Antibody side chains against a Bacteroidota host attachment protein

The binder, an antibody Fv, covers a surface of the Bacteroidota host attachment protein made of two strands, the loop between them and the side of a neighbouring helix. Every structure here is computer-generated, and every binding effect is predicted from those structures rather than measured.

Target sequence: MEKYTNNKEYIGIWLDHSEAHFIRPYIDQGIINTIHSSLESRQRIPGEAADGTRVGKYHSTNNEYTKHQLQQNQIHAFYKQIAEALLSYTDIFIFGPTTAREELENYLLGEMKKKFENKKIRLEASDYMTKNQMVERVIDFFKAHG

Starting binder: VH: QVQLQQSGAELVKPGASVKLSCKASGYTFTRYYMYWVKQRPGQGLEWIGEIYPGDGGTNFNEKFKSKATLTVDKSSSTAYMQLSSLTSEDSAVYYCTRLIGNAYWGQGTLVTVSA VL: DIQMTQSPASLSVSVGETVTITCRASENIFNFLAWYQQKQGKSPQLLVYAASELADGVPSRFSGSGSGTQYSLKINSLQSEDFGSYYCQHYRKRPFTFGGGTKLEIK

Computed backbone of the complex, before any changes:
Amino acid sequence: MEKYTNNKEYIGIWLDHSEAHFIRPYIDQGIINTIHSSLESRQRIPGEAADGTRVGKYHSTNNEYTKHQLQQNQIHAFYKQIAEALLSYTDIFIFGPTTAREELENYLLGEMKKKFENKKIRLEASDYMTKNQMVERVIDFFKAHG
Amino acid sequence: QVQLQQSGAELVKPGASVKLSCKASGYTFTRYYMYWVKQRPGQGLEWIGEIYPGDGGTNFNEKFKSKATLTVDKSSSTAYMQLSSLTSEDSAVYYCTRLIGNAYWGQGTLVTVSA
Amino acid sequence: DIQMTQSPASLSVSVGETVTITCRASENIFNFLAWYQQKQGKSPQLLVYAASELADGVPSRFSGSGSGTQYSLKINSLQSEDFGSYYCQHYRKRPFTFGGGTKLEIK
């Protein structure tokens, strides 16, 4: 029998704005990694005390502007982390219930265009789902479209 | 219940070939990669390569690319690894296992290469 | 190829002690890392995947941590059944190489 080598590297990414699940089809632990956003876990100005009693530093009209900058930096860092993890894959299926899936695609094909422009990237809107449903969807997607 | 049942121990001569089997049960054979791992006595684990039973596609650690051939028989849910041109360096226990992060391993097949 | 450097190679400890085993990857592996336990004469068994996720049935005294190139497996309050060999493995990209192993022996 002639030896056959598979050069495709498949990955599914289910994400919202809090987390991204990396799902390899056809494996036991389907979800092989999760990258967490820091956005929902921390929206404090650097230097804020653990008890939350810090005075003056975070109580001005500039406090809302600073929180917005921190959130944007956290979202950008989240997508950057995901994008760097995705570099070794050739066929990427992005799905999820929020606009995070389109934002991630825009990041990949915008800020990282040279690294991602020759990869197969497909998007699908989905509802919130269980981890088992995520794994099944990724398997079915690549079985049908691989 | 997922089970990977490997073939029995092999005693073979240098220069010969051997074909090891791994029969899968308790799951859909074609939905999961099968991996092969080598362990020499008293030594660590080495990833040999993988096969996807759905299309027969393979990937190998370069160290084993000319040593090992991976195949499947979908009708019997059995994966095979053939080792060629055997030397004493090939004496080891060989495991089949279902994937990275894998909870399911075969029991191992001892191959002893002896003149 | 990504190299995995595991330390220590062996460790002699008593029941009840806390043990930390480390793996260093030659490049960022983005938490694509598993830990296995292998008892004498048995097949390896999965303890941790995705750097920190406990596999089903693994006692909570085991924990994985780390990021980037540095990863650790911690065993709190060591039990007699925990002696054996431990291996890390990355699955960032092929080949999916193992660390050299850590033999955990009873003192």
């Amino acid at each position: 029998m002639e030896k056959y080598t598979n050069n495709k590297e498949y990955i599914g990414i289910w994400l919202d704005h809090s987390e991204a699940h990396f799902i390899r089809p056809y494996i036991d632990q389907g979800i092989i990694n999760t990258i967490h956003s820091s956005l929902e876990s921390r929206q404090r100005i650097p230097g804020e005390a653990a008890d939350g009693t810090r005075v003056g530093k975070y109580h001005s009209t500039n406090n809302e502007y600073t929180k917005h900058q921190l959130q944007q930096n956290q979202i950008h860092a989240f997508y950057k982390q995901i994008a760097e993890a995705l570099l070794s894959y050739t066929d990427i299926f992005i799905f999820g219930p929020t606009t995070a899936r389109e934002e991630l695609e825009n990041y990949l094909l915008g800020e990282m265009k040279k690294k991602f422009e020759n990869k197969k990237i497909r998007l699908e809107a989905s509802d919130y789902m269980t981890k088992n449903q995520m794994v099944e969807r990724v398997i079915d997607f690549f079985k049908a479209h691989g | 219940q997922v089970q990977l049942q490997q073939s029995g121990a092999e005693l073979v001569k240098p220069g010969a070939s051997v074909k090891l089997s791994c029969k899968a049960s308790g799951y859909t054979f074609t939905r999961y990669y099968m991996y092969w791992v080598k362990q020499r006595p008293g030594q660590g684990l080495e990833w040999i390569g993988e096969i996807y039973p759905g299309d027969g596609g393979t990937n190998f650690n370069e160290k084993f690319k000319s040593k090992a051939t991976l195949t499947v028989d979908k009708s019997s849910s059995t994966a095979y690894m053939q080792l060629s041109s055997l030397t004493s360096e090939d004496s080891a226990v060989y495991y089949c296992t279902r994937l990275i992060g894998n909870a399911y391993w075969g029991q191992g097949t001892l191959v002893t290469v002896s003149a | 190829d990504i190299q995995m450097t595991q330390s220590p190679a062996s460790l002699s400890v008593s029941v009840g002690e806390t043990v930390t085993i480390t793996c260093r990857a030659s490049e960022n592996i983005f938490n694509f890392l598993a830990w296995y336990q292998q008892k004498q004469g048995k097949s390896p068994q999965l303890l941790v995947y995705a750097a920190s996720e406990l596999a089903d049935g693994v006692p909570s005294r085991f924990s994985g941590s780390g990021s980037g190139t540095q990863y650790s497996l911690k065993i709190n309050s060591l039990q007699s059944e925990d002696f054996g060999s431990y291996y890390c493995q990355h699955y960032r990209k092929r080949p999916f190489t193992f660390g050299g192993g850590t033999k955990l022996e009873i003192k």

Numbering runs sequentially along each chain and follows no antibody scheme. Each candidate is built on, and compared with, the reference: the best design so far, initially the starting binder.

1. Light-chain Tyr49, in the framework, rests against target Gln29. Would asparagine in place of Tyr49 help or hurt? Result: Hurt, by prediction. The candidate cannot be placed reliably on the target; asparagine may be too short to replace the ring's contact.

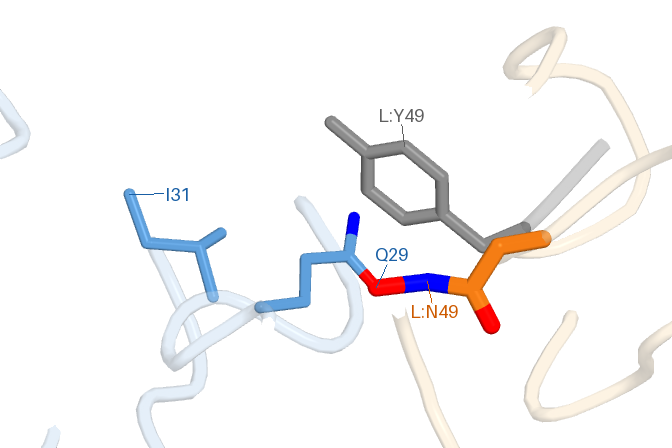
Asparagine (orange) in place of light-chain Tyr49 (gray), with target Gln29 and Ile31 (blue). The close-ups each come from a single predicted structure, whose polar contacts are dashed; some don't hold up in repeat predictions, and the text doesn't count them.

2. Heavy-chain Leu99, in CDR-H3, has no steady target contact. What is the effect of asparagine in its place? Result: Unfavourable, as predicted binding suffers. No dependable complex emerges, and contacts do not explain the loss.

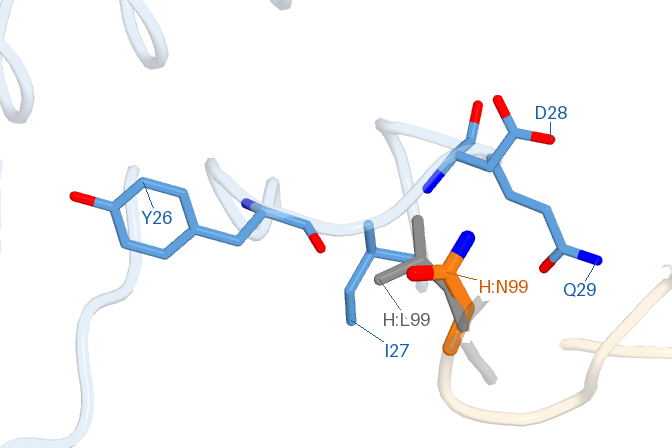
Asparagine in place of heavy-chain Leu99, with target Tyr26 to Gln29.

3. Heavy-chain Asn102, also in CDR-H3, grazes target Asp28. How does complex formation fare with glutamine in its place and isoleucine in place of heavy-chain Leu99? Result: It is predicted to be disfavoured. The binding position is uncertain. Both swaps are conservative, so this loop may be sensitive to side-chain shape.

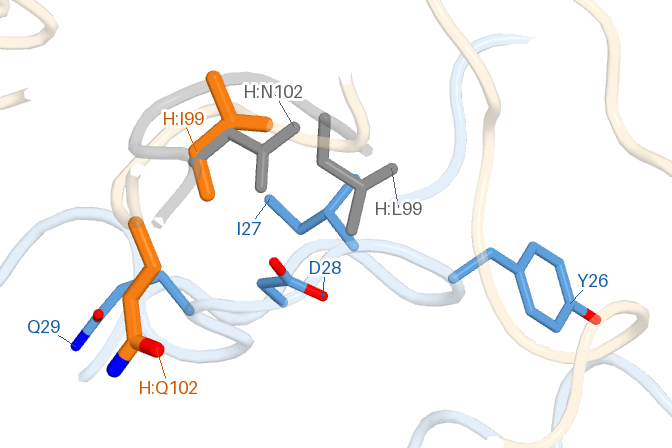
Isoleucine and glutamine in place of heavy-chain Leu99 and Asn102, with target Tyr26 to Gln29.

4. In CDR-L1, light-chain Phe30 lies against target Glu84 and Ala85, its backbone hydrogen-bonding to target Asn33, which light-chain Asn31 brushes. How would asparagine in place of Phe30 and tyrosine in place of Asn31 change engagement? Result: They greatly weaken predicted engagement. No convincing placement is found. Removing a ring from the target helix could be responsible, though neither swap is isolated.

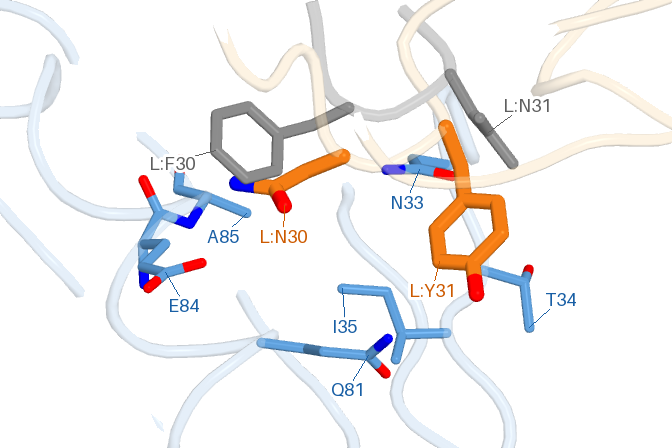
Asparagine and tyrosine in place of light-chain Phe30 and Asn31, with target Asn33, Glu84 and Ala85.

5. Heavy-chain Arg31, in CDR-H1, forms a salt bridge with target Glu136, touches target Ile139 and sits near target Lys143. Heavy-chain Ile100, in CDR-H3, skims target Arg24 and Ile27. What is expected of histidine in place of Arg31 and glutamate in place of Ile100? Result: Binding is expected to diminish. The complex is poorly defined; giving up the salt bridge or adding an acid near target Asp28 might contribute.

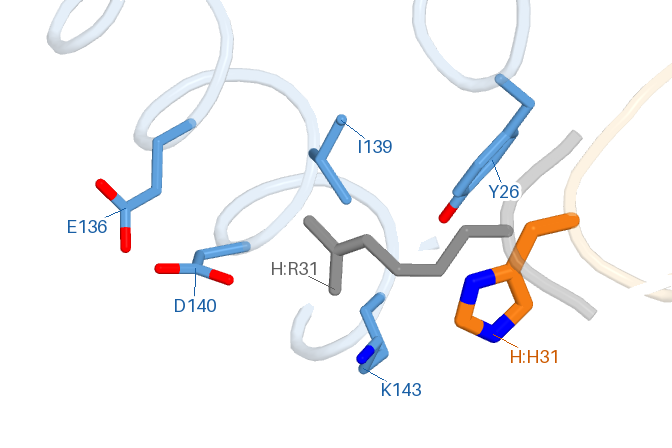
Histidine in place of heavy-chain Arg31, with target Glu136, Ile139 and Lys143.

6. Light-chain Phe32, in CDR-L1, nestles against target Phe22, Ile32 and Asn33. Would isoleucine in its place, with tyrosine in place of heavy-chain Leu99, help or hurt? Result: Hurt badly, by prediction. No trustworthy arrangement appears. The target strands may prefer a flat ring, or tyrosine may crowd CDR-H3.

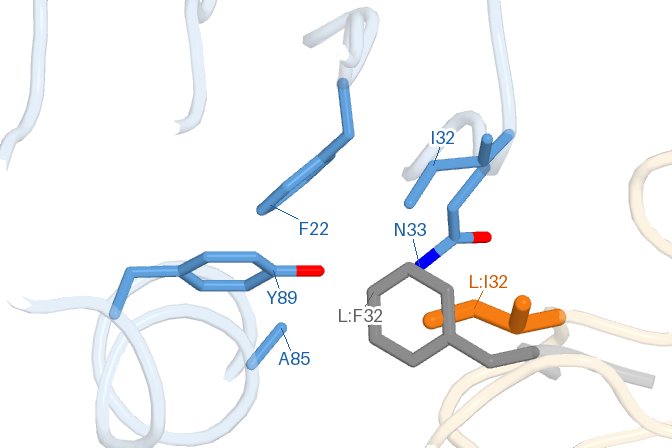
Isoleucine in place of light-chain Phe32, with target Phe22, Ile32 and Asn33.

7. Heavy-chain Tyr52, in CDR-H2, leans on target Tyr26. What is the effect of arginine in place of Tyr52? Result: Favourable, as predicted binding improves, and this candidate becomes the reference. Arginine keeps the contact, while heavy-chain Arg31 no longer sits near the like-charged target Lys143. Reduced repulsion, or a cation's attraction to an aromatic ring, may explain the gain.

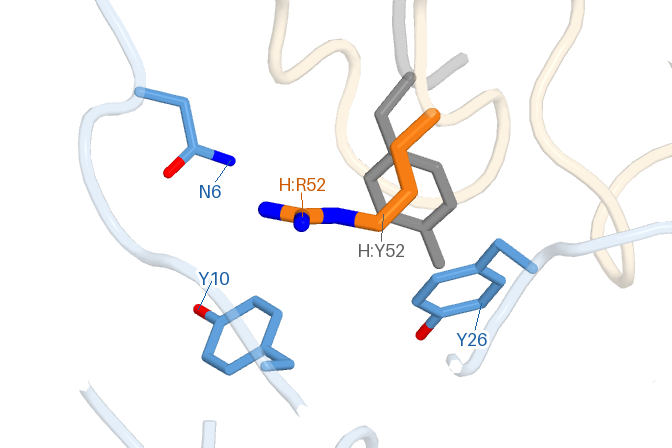
Arginine in place of heavy-chain Tyr52, with target Asn6, Tyr10 and Tyr26.

8. Heavy-chain Tyr32, in CDR-H1, contacts target Ile27 and Asp28, while heavy-chain Asn59, in CDR-H2, hydrogen-bonds to the backbone of target Asn6. How does complex formation fare with lysine in place of Tyr32 and glutamate in place of Asn59? Result: It is predicted to be disfavoured. Lysine retains only target Asp28, glutamate just reaches target Asn7, and heavy-chain Thr58 loses its backbone bond to target Asn6. The lost packing and hydrogen bonds plausibly share the cost.

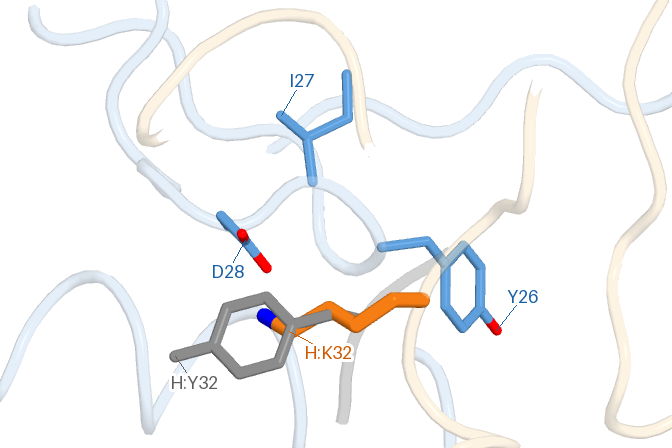
Lysine in place of heavy-chain Tyr32, with target Tyr26, Ile27 and Asp28.

9. Heavy-chain Ile100 now brushes target Asp28 and Gln29. How would arginine in its place change engagement? Result: It sharply weakens predicted engagement. Arginine gains no salt bridge, heavy-chain Tyr32 and Arg98 lose their packing against target Asp28, and target Ile27 trades heavy-chain Tyr32 for Tyr33. The long side chain seems to disturb its neighbours' fit.

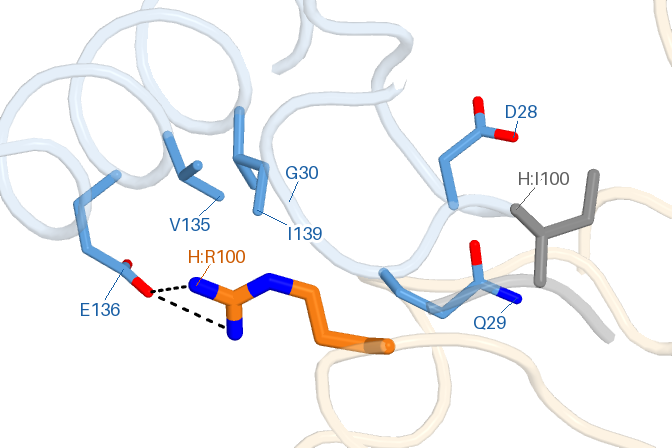
Arginine in place of heavy-chain Ile100, with target Asp28 and Gln29, the old binder overlaid on the new pose.

10. Heavy-chain Arg98, in CDR-H3, forms a salt bridge with target Asp28. What is expected of tyrosine in place of Arg98? Result: Binding is expected to diminish greatly. The candidate finds no reliable position, plausibly because a neutral ring cannot replace the charge pair.

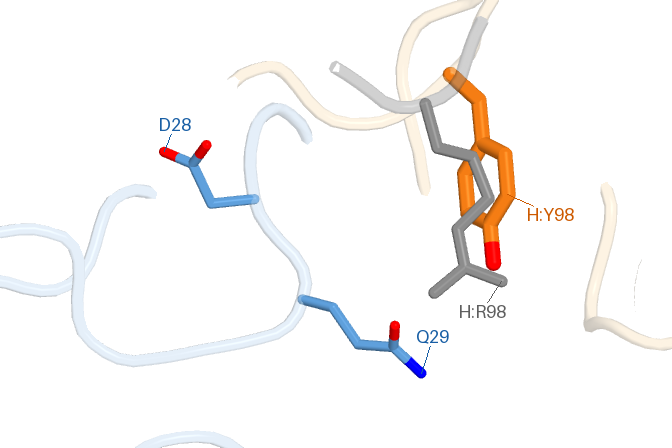
Tyrosine in place of heavy-chain Arg98, with target Asp28 and Gln29.

11. Heavy-chain Glu50, in CDR-H2, has no lasting target contact, while light-chain Phe30 covers target Glu84 and Ala85. Would arginine in place of Glu50 and histidine in place of Phe30 help or hurt? Result: Help, by prediction, and both swaps join the reference. Arginine forms a salt bridge with target Glu9, despite nearing the positive target Arg24. Histidine preserves phenylalanine's contacts, and light-chain Phe32 gains target Ala85, although a few contacts elsewhere lapse. Either the charge pair or a more polar ring beside target Glu84 could account for this.

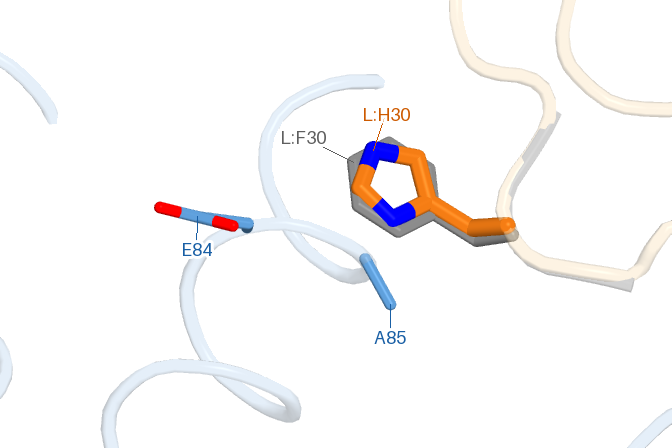
Histidine in place of light-chain Phe30, with target Glu84 and Ala85.

12. Light-chain His30 rests on the target helix, and light-chain Arg94, in CDR-L3, forms a salt bridge with target Glu9. How does complex formation fare with arginine in place of His30 and methionine in place of Arg94? Result: It is predicted to be strongly disfavoured. The new contacts cannot be read reliably. A ring and a charge pair go together, and either may matter.

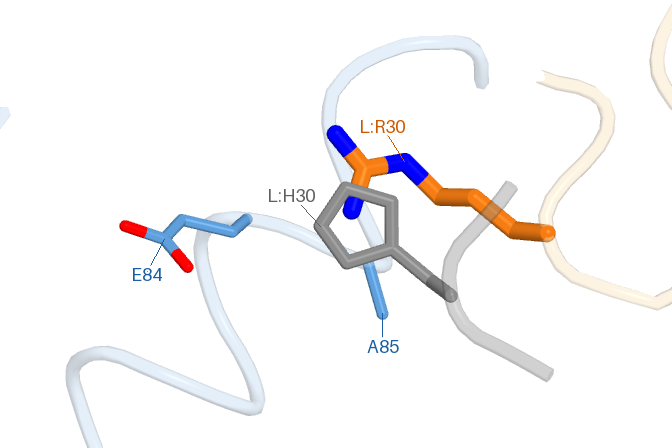
Arginine in place of light-chain His30, with target Glu84 and Ala85.

13. Heavy-chain Arg31 now only grazes target Tyr26 and Ile139, while heavy-chain Ile100 meets target Ile27. How would valine in place of Arg31 and leucine in place of Ile100 change engagement? Result: They strengthen predicted engagement and enter the reference. The binder shifts: valine touches target Gln29 and makes a backbone-to-backbone hydrogen bond with target Asp28. Leucine lies against that aspartate, and heavy-chain Tyr33 and Tyr35 hydrogen-bond to it, Tyr33 leaving target Tyr26. This network probably outweighs the lost contacts, but neither swap can be credited alone.

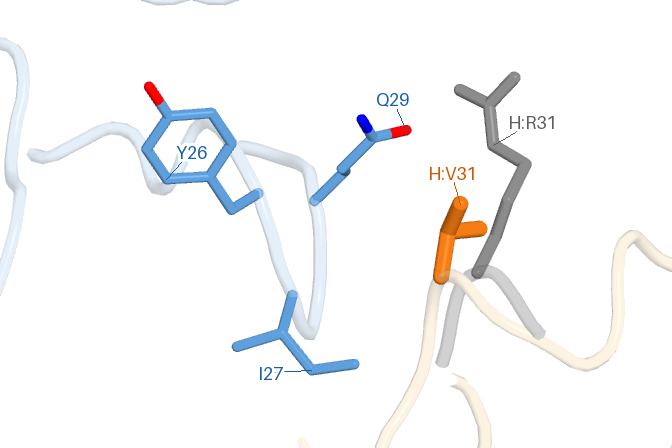
Valine in place of heavy-chain Arg31, with target Tyr26, Ile27 and Gln29, the old binder overlaid on the new pose.

14. Heavy-chain Arg52 now contacts target Tyr4 and Ile27, and light-chain Phe32 contacts target Ile32, Asn33 and Ala85. What is expected of tyrosine in place of both Arg52 and Phe32? Result: Binding is expected to fall steeply. No clear binding arrangement emerges. One swap reverses an earlier gain, while the other adds a hydroxyl that may fit poorly in a largely nonpolar patch.

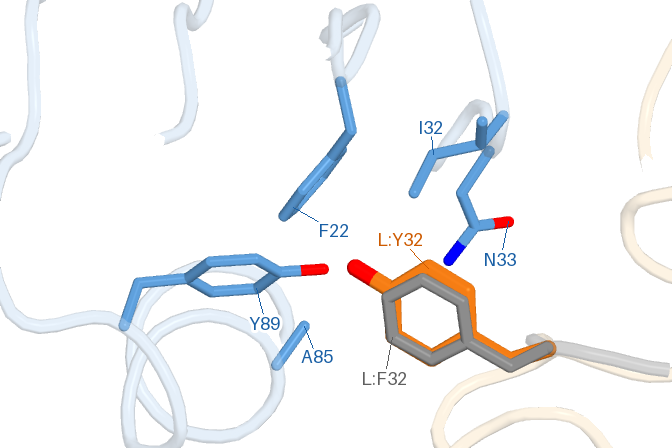
Tyrosine in place of light-chain Phe32, with target Ile32, Asn33 and Ala85, the candidate overlaid on the earlier pose.

15. Heavy-chain Leu100 lies against target Asp28, and heavy-chain Arg52 spans target Tyr4 and Ile27. Would tyrosine in place of Leu100 and leucine in place of Arg52 help or hurt? Result: Hurt severely, by prediction. Tyrosine keeps target Asp28, but leucine misses target Tyr4. Light-chain Glu53 and Arg92 also lose hydrogen bonds to target His36 and Ala85, respectively, suggesting that the altered fit spreads across the interface.

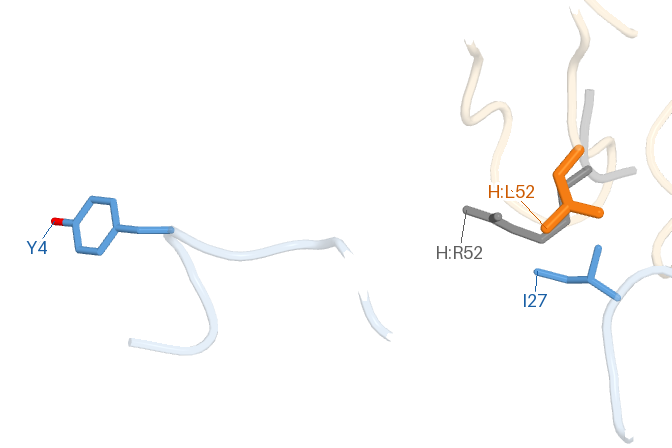
Leucine in place of heavy-chain Arg52, with target Tyr4 and Ile27.

16. Heavy-chain Val31 and Leu100 both engage target Asp28. What is the effect of lysine in place of Val31 and glycine in place of Leu100? Result: Unfavourable, as predicted binding suffers. Both new residues make only glancing contact. The binder shifts, heavy-chain Tyr33 returns to target Tyr26, and the hydrogen-bond network around target Asp28 comes apart, which likely explains the decline.

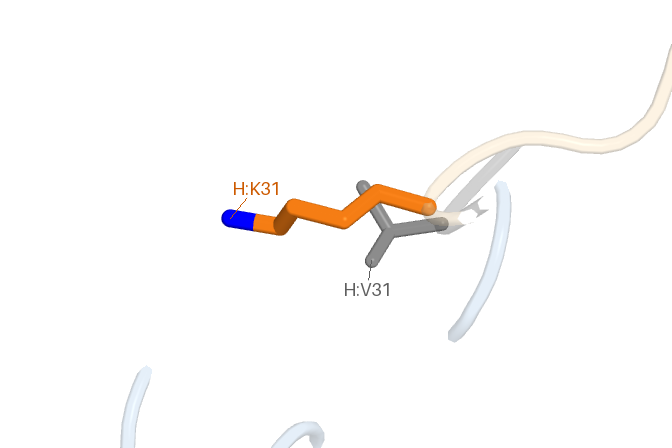
Lysine in place of heavy-chain Val31, the old binder overlaid on the new pose, with no target residue near enough to draw.

17. Light-chain Phe96, in CDR-L3, makes no consistent target contact. How does complex formation fare with methionine in its place? Result: It is predicted to be disfavoured. Methionine also lacks a steady partner, yet the binder moves, and heavy-chain Val31 and Tyr33 lose their bonds to target Asp28. The ring may support the binding loops from within.

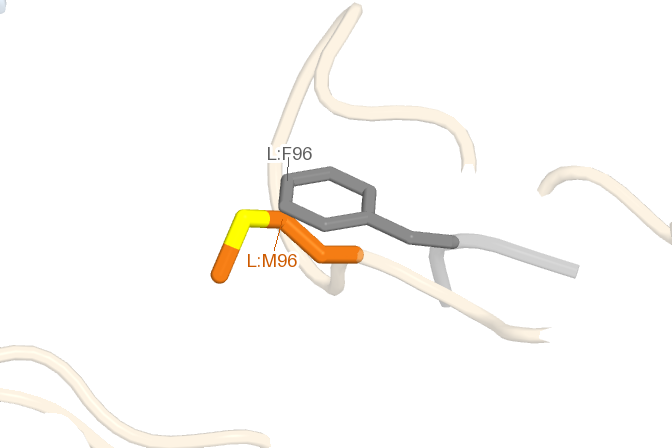
Methionine in place of light-chain Phe96, with no target residue near enough to draw.

The best design is candidate 13, predicted to bind far better than the start. It carries heavy-chain Val31, Arg50, Arg52 and Leu100, and light-chain His30.

Final binder: VH: QVQLQQSGAELVKPGASVKLSCKASGYTFTVYYMYWVKQRPGQGLEWIGRIRPGDGGTNFNEKFKSKATLTVDKSSSTAYMQLSSLTSEDSAVYYCTRLLGNAYWGQGTLVTVSA VL: DIQMTQSPASLSVSVGETVTITCRASENIHNFLAWYQQKQGKSPQLLVYAASELADGVPSRFSGSGSGTQYSLKINSLQSEDFGSYYCQHYRKRPFTFGGGTKLEIK

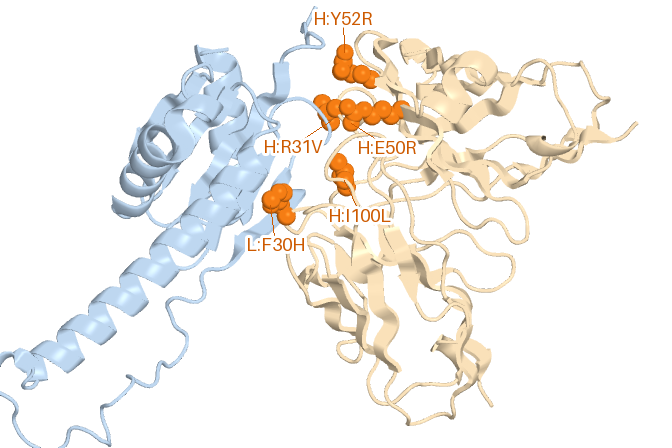
The whole final complex, with the target pale blue, the binder pale orange and the changed side chains as orange spheres.

The predictions favour a binder that surrounds target Asp28, with hydrogen bonds from the heavy-chain Val31 and Tyr33 backbones and the Tyr35 side chain, and packing from heavy-chain Tyr32 and Leu100. Modest aliphatic side chains do best as a pair at heavy-chain 31 and 100, and arginine suits heavy-chain 52, beside target Tyr4 and Ile27. Arginine is also worth keeping at heavy-chain 98, and perhaps at heavy-chain 50 and light-chain 94, although their salt bridges are not evident in the final model.

Along the target strands and helix, the predictions favour rings at light-chain 30 and 32, preferably histidine and phenylalanine, though these positions change only in paired swaps. Light-chain Glu53, Tyr91 and Arg92 add hydrogen bonds. The predictions argue against arginine at heavy-chain 100, and against replacing light-chain Tyr49, light-chain Phe96 or heavy-chain Leu99 simply because they make little direct contact.